Q: The target is a response regulatory domain-containing protein: MTQASILLVEDEALIRMMLVQMVEELGHTVIAEAASVDDGRSVAQIEGYDLAILDINLDGMSVRPVAEAVRSRGLPFFFLSGYGSSGVPHGFEGTPVLAKPCTLDRLKDTIDAVLPNGKT

The starting binder is a nanobody: QVQLVESGGGLVQPGGSLRLSCAASGFPFRYRFMNWVRQPPGKGLEWVSDIGFGSGHTTYVDSVEGRFTIIRDNDKKMVYLQMTSLKTEDTAVYYCAKDFVKELGDLLGHEGQGTQVTVSS

The predicted pose of the binder on its target:
């Protein structure tokens, strides 16, 4: 099992806390969290994360600037979607989307699918 | 291993003030949200407040807004809860947490005992 360091960007506190627990149950580590686009852009620049999990809608704002920051560094990511949203940010149409709420198995499969060098 | 050690509780009169402290170790503290959670007598866990990275992102449960202030010191790996205008309803054991599962509310995995706050005439 490959352990990854994860950046999580999610504005709803209870959802964010539940996702942290699920990620760590899978054997990964959340090393940074943000609840806004501005903070998300800042933490996207830190060293040491392998993958980002990005909520599509952060308090009514698009996560797109955060996704651009992560992509510019060549790091993998996927989106979380609530309320039946199908609206990935423009320019990110091929990026995996995981519906909230999600099962542990769905979260695992999505993380495994986006991590580079899935051989370990 | 993760350790969170709470202190600063005590007995106070209504309208009084206390400052709770939490010493954190064993995890990447600087960029994680930190929480205060409380357990009133005979009740389940109630989330109180959180604090995130940067910009002073703080949230509070409605019943404490304007009276409690959550503060962090990343260099010392400390989280504080400054409580003012305390009410008898604030009586609880207070826990600091990096993770919290509302429906489970399980204290069995906690390292410390929390810190008791008692507001009584």
């Amino acid at each position: 099992m490959t352990q990854a360091s994860i950046l999580l960007v999610e504005d709803e506190a209870l959802i964010r806390m539940m996702l942290v627990q699920m990620v760590e149950e899978l054997g990964h580590t959340v090393i940074a969290e943000a609840a806004s686009v501005d903070d998300g852009r800042s933490v996207a620049q830190i060293e040491g994360y392998d993958l980002a999990i990005l909520d599509i809608n952060l308090d009514g704002m698009s996560v797109r600037p955060v996704a651009e920051a992560v992509r510019s560094r060549g790091l993998p990511f996927f989106f979380l979607s609530g309320y039946g949203s199908s609206g990935v940010p423009h320019g990110f149409e091929g990026t995996p989307v995981l519906a909230k709420p999600c099962t542990l198995d769905r979260l695992k499969d999505t993380i495994d699918a986006v991590l580079p060098n899935g051989k370990t | 291993q993760v350790q969170l050690v709470e202190s600063g509780g005590g007995l106070v009169q209504p309208g009084g003030s206390l400052r709770l402290s939490c010493a954190a170790s064993g995890f990447p503290f600087r960029y994680r949200f930190m929480n205060w959670v409380r357990q009133p007598p005979g009740k389940g866990l109630e989330w109180v407040s959180d604090i995130g990275f940067g910009s002073g992102h703080t949230t509070y449960v409605d019943s404490v807004e304007g009276r409690f202030t959550i503060i962090r010191d990343n260099d010392k790996k400390m989280v504080y809860l400054q409580m003012t205008s305390l009410k008898t309803e604030d009586t609880a054991v207070y826990y600091c947490a990096k993770d919290f599962v509302k429906e489970l509310g399980d204290l069995l995995g906690h390292e410390g005992q929390g810190t008791q706050v008692t507001v009584s005439s």

A: Every verdict on binding is a prediction drawn from a modeled interface, so neither structures nor outcomes are measured.

Q: Numbering each chain sequentially, what does the binder replacement p.Arg32Met do?

A: Arg32 forms salt bridges with target Glu24 and Glu33 and hydrogen-bonds to the target's Val30 backbone. Predicted affinity decreases. No reliable pose emerges, probably because neutral methionine cannot pair with those acids.

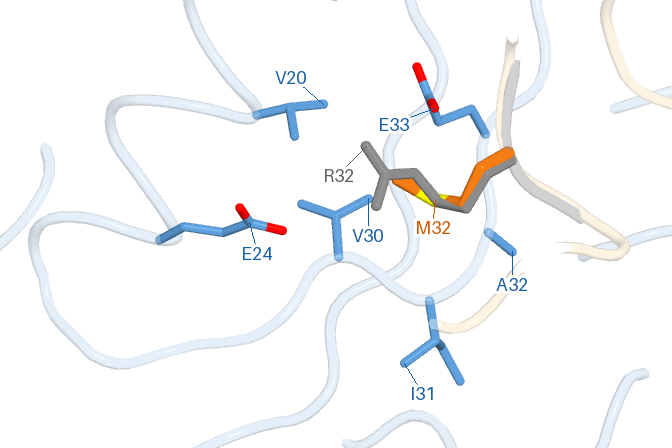
Replacement p.Arg32Met is shown with the old side chain gray, the new one orange, and target residues including Glu24, Val30 and Glu33 blue. Here and below, any dashes link polar atoms that lie close in one sampled model; some don't hold up in repeat predictions, and the text doesn't count them.

Q: What about p.His57Leu?

A: Binder His57 hydrogen-bonds to target Asp39. The calculation disfavors this design and cannot place it confidently. Leucine's inability to make that bond may be why.

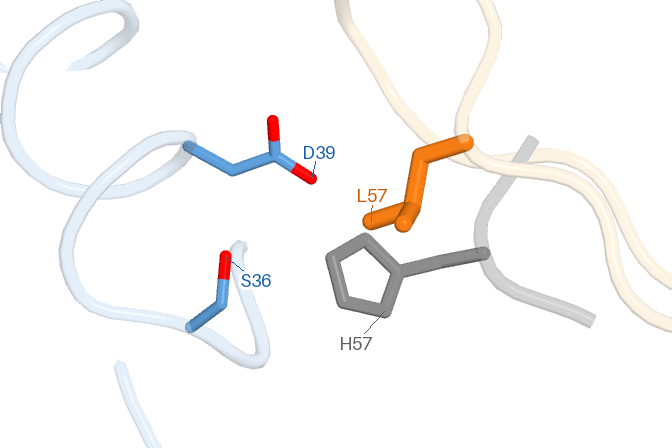
Replacement p.His57Leu appears beside target Ser36 and Asp39.

Q: And p.Tyr31Ile, p.Phe53Tyr and p.Phe100Trp together?

A: Binder Tyr31 rests against target Ala32 and Ile46 and shares a backbone hydrogen bond with target Glu33. Phe53 touches target Val43, and Phe100 target Met17. Predicted affinity decreases sharply. Without a dependable pose, no single replacement can be blamed.

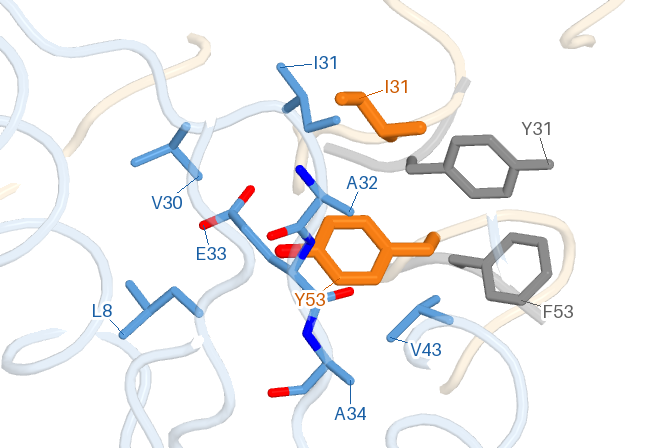
Replacements p.Tyr31Ile and p.Phe53Tyr are overlaid on the earlier pose near target Ala32, Glu33 and Val43.

Q: Suppose p.Arg32Met comes with p.Gly52Ser and p.Lys102Arg?

A: In the binder, Arg32 holds its salt bridges, Gly52 has no stable contact, and Lys102 grazes target Leu14. This design is strongly disfavored by the calculation. Its placement is uncertain, and while losing Arg32 probably contributes, the contacts do not explain the further drop.

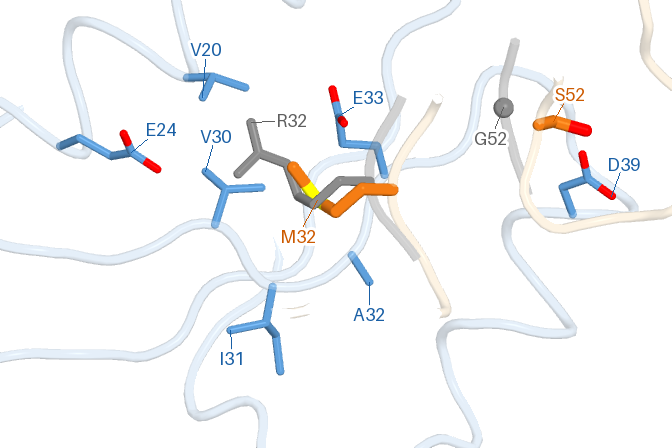
Replacements p.Arg32Met and p.Gly52Ser appear with target Glu24, Glu33 and Asp39.

Q: How does p.Gly54Asn fare?

A: Binder Gly54 only brushes target Asp39. Predicted affinity is essentially unchanged, so the start remains the running best. Asparagine hydrogen-bonds to that aspartate, perhaps gaining no more than it loses by shedding water.

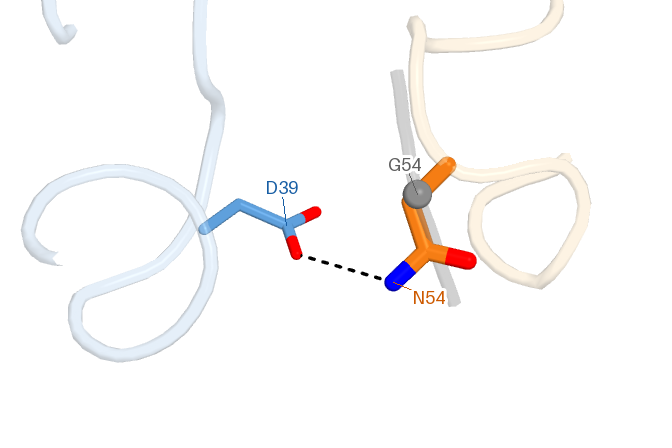
Replacement p.Gly54Asn is drawn beside target Asp39.

Q: What if p.Phe33Met accompanies p.Gly54Asn?

A: Binder Phe33 lies against target Arg16, Glu33, Ala34 and Ala35, with a backbone hydrogen bond to that glutamate, while Gly54 skims target Asp39. Predicted affinity increases greatly, and both replacements enter the running best.

Met33 keeps the same contacts, and Asn54 scarcely reaches target Asp39. Binder Asn35 now meets target Met17, and binder Trp47 meets target Ala13 and Leu14, although binder Pro28 leaves target Ile31. Since p.Gly54Asn alone changes little, flexible methionine probably lets this face settle closer.

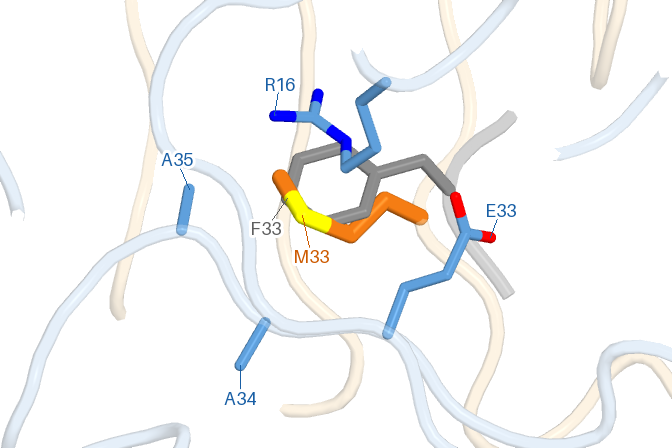
Replacement p.Phe33Met sits among target Arg16, Glu33, Ala34 and Ala35.

Q: What follows from p.Asn54Tyr?

A: Binder Asn54 has marginal contact with target Asp39. The design is disfavored by the calculation. Tyrosine finds no lasting partner, and binder Phe53 loses its packing against target Asp39 and Ser42, suggesting that the added bulk disturbs the loop.

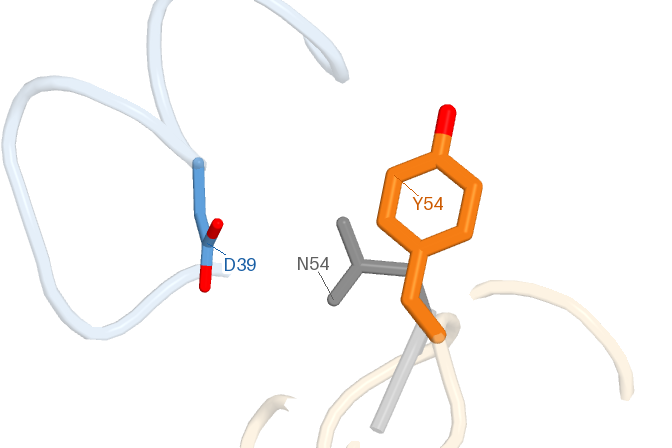
Replacement p.Asn54Tyr appears with target Asp39.

Q: How about p.Met33Thr with p.Phe100Leu?

A: Binder Met33 spans target Arg16 and Glu33 through Ala35, while Phe100 now covers target Leu14, Met17 and Met18. Predicted affinity decreases. Leu100 retains those partners and adds a backbone hydrogen bond with target Met17, but Thr33 keeps only target Glu33. Short, branched threonine may leave the site underfilled.

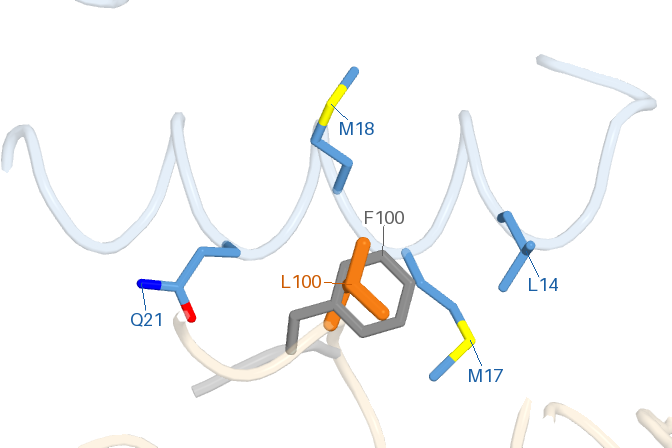
Replacement p.Phe100Leu faces target Leu14, Met17 and Met18.

Q: And p.Phe100Pro?

A: Binder Phe100 covers that hydrophobic patch on a target helix. The calculation heavily disfavors proline and yields no trustworthy pose. Its constrained backbone may distort the loop, and its small ring offers less surface.

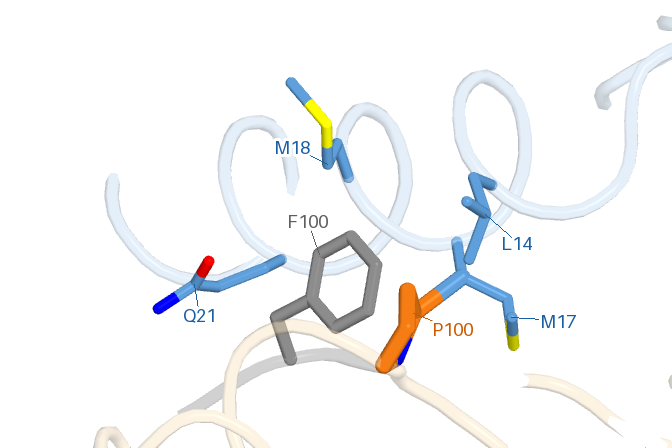
Replacement p.Phe100Pro is shown near target Leu14, Met17 and Met18.

Q: What happens with p.Tyr31Val?

A: Binder Tyr31 contacts target Ala32 and Ile46 and pairs with the backbone of target Glu33. There is a large decrease in predicted affinity. The pose is unresolved, but valine plausibly lacks the reach to replace the ring's packing.

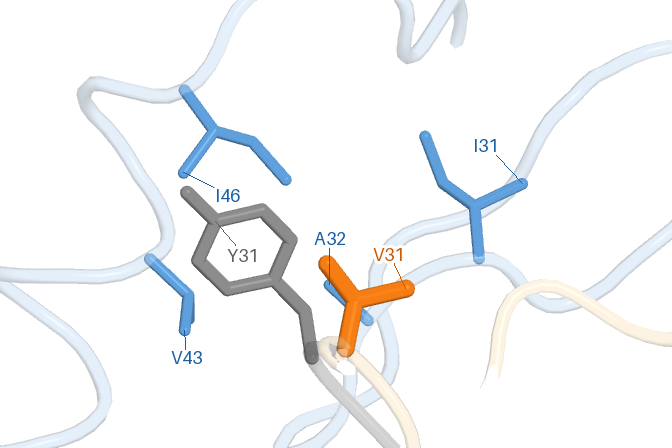
Replacement p.Tyr31Val is superimposed on the earlier pose near target Ala32 and Ile46.

Q: What does p.Phe100Leu do alone?

A: Binder Phe100 sits on target Leu14, Met17 and Met18. This design is favored by the calculation and becomes the running best. Leucine touches the same residues, perhaps fitting the helix more comfortably. That points to Thr33 as the liability in the earlier pair.

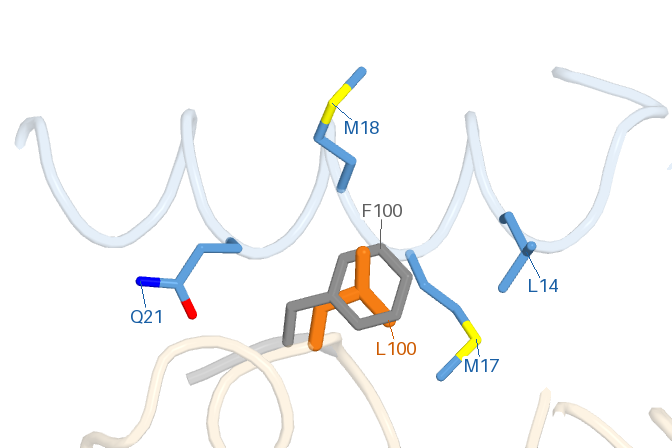
Replacement p.Phe100Leu appears with target Leu14, Met17, Met18 and Gln21.

Q: How do p.Tyr31Lys and p.Phe53Tyr fare together?

A: Binder Tyr31 still leans on target Ala32 and Ile46, and Phe53 on target Asp39, Ser42 and Val43. Predicted affinity decreases steeply, leaving no convincing pose. Losing Tyr31 is the likelier cause, given the valine result, though neither replacement is isolated.

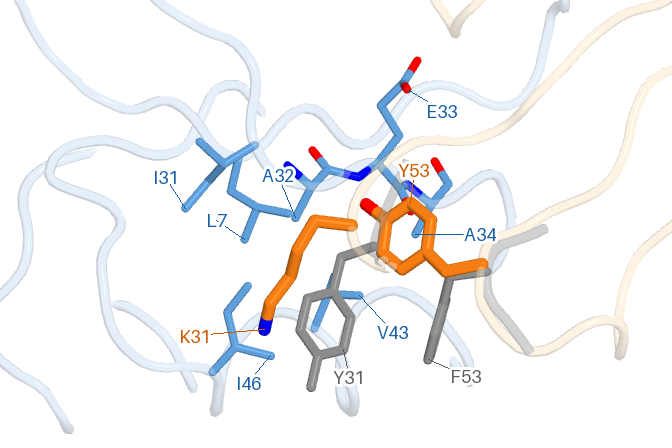
Replacements p.Tyr31Lys and p.Phe53Tyr are laid onto the earlier pose beside target Ala32, Val43 and Ile46.

Q: And p.Gly52Ser, p.Phe53Tyr and p.Lys102Arg?

A: Binder Phe53 has those same contacts, while Gly52 and Lys102 have no consistent partner. Predicted affinity increases, and all three replacements join the running best.

Ser52 grazes target Asp39, Tyr53 lies against target Asp39 and Val43, and Arg102 remains unengaged. Binder His57 takes over from binder Asn54 in hydrogen-bonding to target Asp39 and loses contact with target Ala35. A better arrangement around the aspartate may explain the gain, but no one replacement earns the credit.

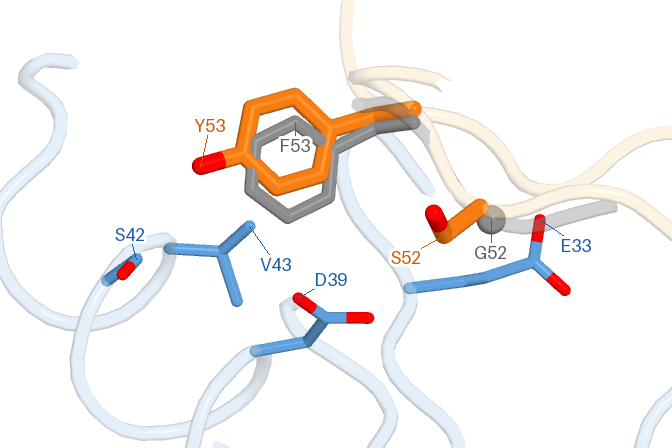
Replacements p.Phe53Tyr and p.Gly52Ser appear near target Asp39, Ser42 and Val43.

Q: What about the reversions p.Met33Phe and p.Leu100Phe?

A: Binder Met33 contacts target Arg16 and Glu33 through Ala35, and Leu100 contacts target Met17 and Met18. The pair is strongly disfavored by the calculation.

Phe33 keeps methionine's partners, but Phe100 hardly reaches target Met17. Binder Asn35 and Trp47 lose their helix contacts, although binder Asn54 bonds to target Asp39 and binder Leu108 meets target Gln21. The two rings may hold the binder away from that helix.

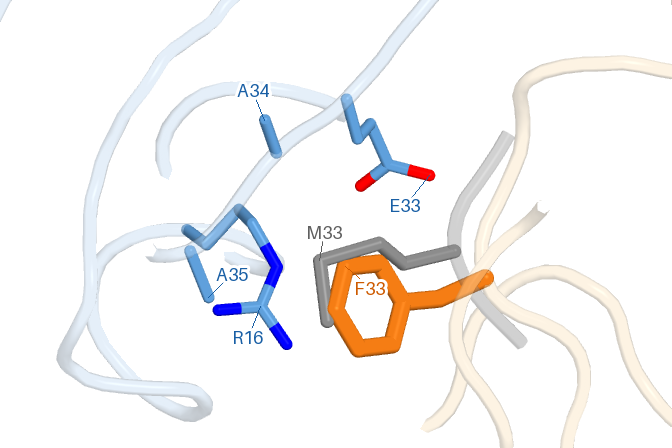
Replacement p.Met33Phe is drawn among target Arg16, Glu33, Ala34 and Ala35.

Q: What does p.Tyr53Asn do?

A: Binder Tyr53 rests on target Asp39 and Val43. With asparagine, predicted affinity decreases. It only brushes that valine, and new packing between binder His57 and target Asp39 apparently cannot make up for the missing ring.

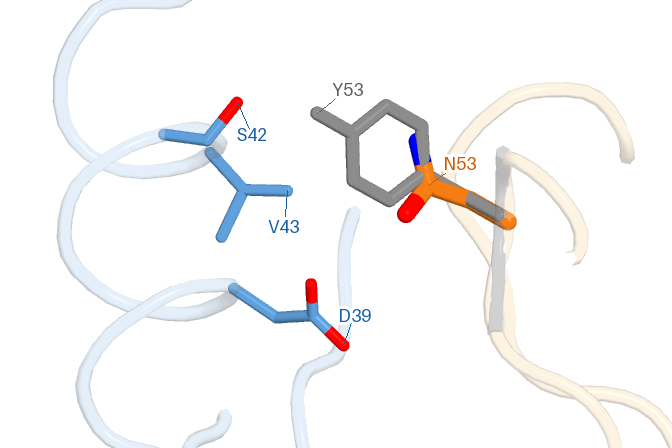
Replacement p.Tyr53Asn appears beside target Asp39, Ser42 and Val43.

Q: And p.Asp50Ile?

A: Binder Asp50 forms a salt bridge with target Arg16. Predicted affinity decreases greatly, and no reliable placement is found. Isoleucine probably leaves the arginine's charge uncompensated.

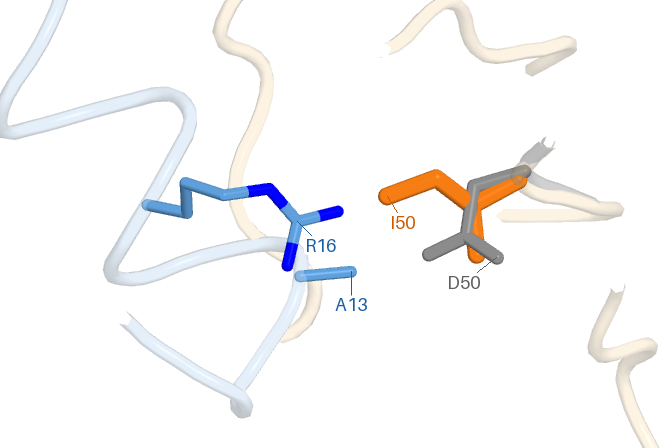
Replacement p.Asp50Ile is overlaid on the earlier pose near target Ala13 and Arg16.

Q: Which design is best overall?

A: The one carrying p.Phe33Met, p.Gly52Ser, p.Phe53Tyr, p.Gly54Asn, p.Phe100Leu and p.Lys102Arg. Its predicted affinity is far above the start's, and its interface is confidently modeled.

Its sequence is: QVQLVESGGGLVQPGGSLRLSCAASGFPFRYRMMNWVRQPPGKGLEWVSDISYNSGHTTYVDSVEGRFTIIRDNDKKMVYLQMTSLKTEDTAVYYCAKDLVRELGDLLGHEGQGTQVTVSS

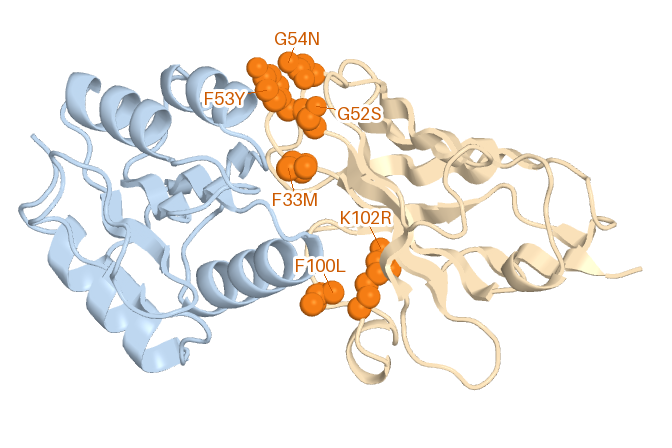
The whole complex shows the target in pale blue and the binder in pale orange, with side chains that differ from the start as orange spheres.

Q: What does this target want from a binder?

A: The predictions favor complementary charges: binder Asp50 against target Arg16, and binder Arg32 against target Glu24 and Glu33. Binder Lys98 also pairs with target Glu24, though no replacement tests it.

Along the target's strand, they favor the binder's aromatic Tyr31 and flexible Met33. Around target Asp39 and Val43, they favor a ring at binder position 53 and a hydrogen-bonding side chain at 57. Against target Met17 and Met18, they prefer a medium-sized hydrophobic residue, leucine, at binder position 100.

In the binder, they argue against removing the charges at 32 or 50, losing the rings at 31 or 53, and placing threonine or phenylalanine at 33, tyrosine at 54, leucine at 57 or proline at 100.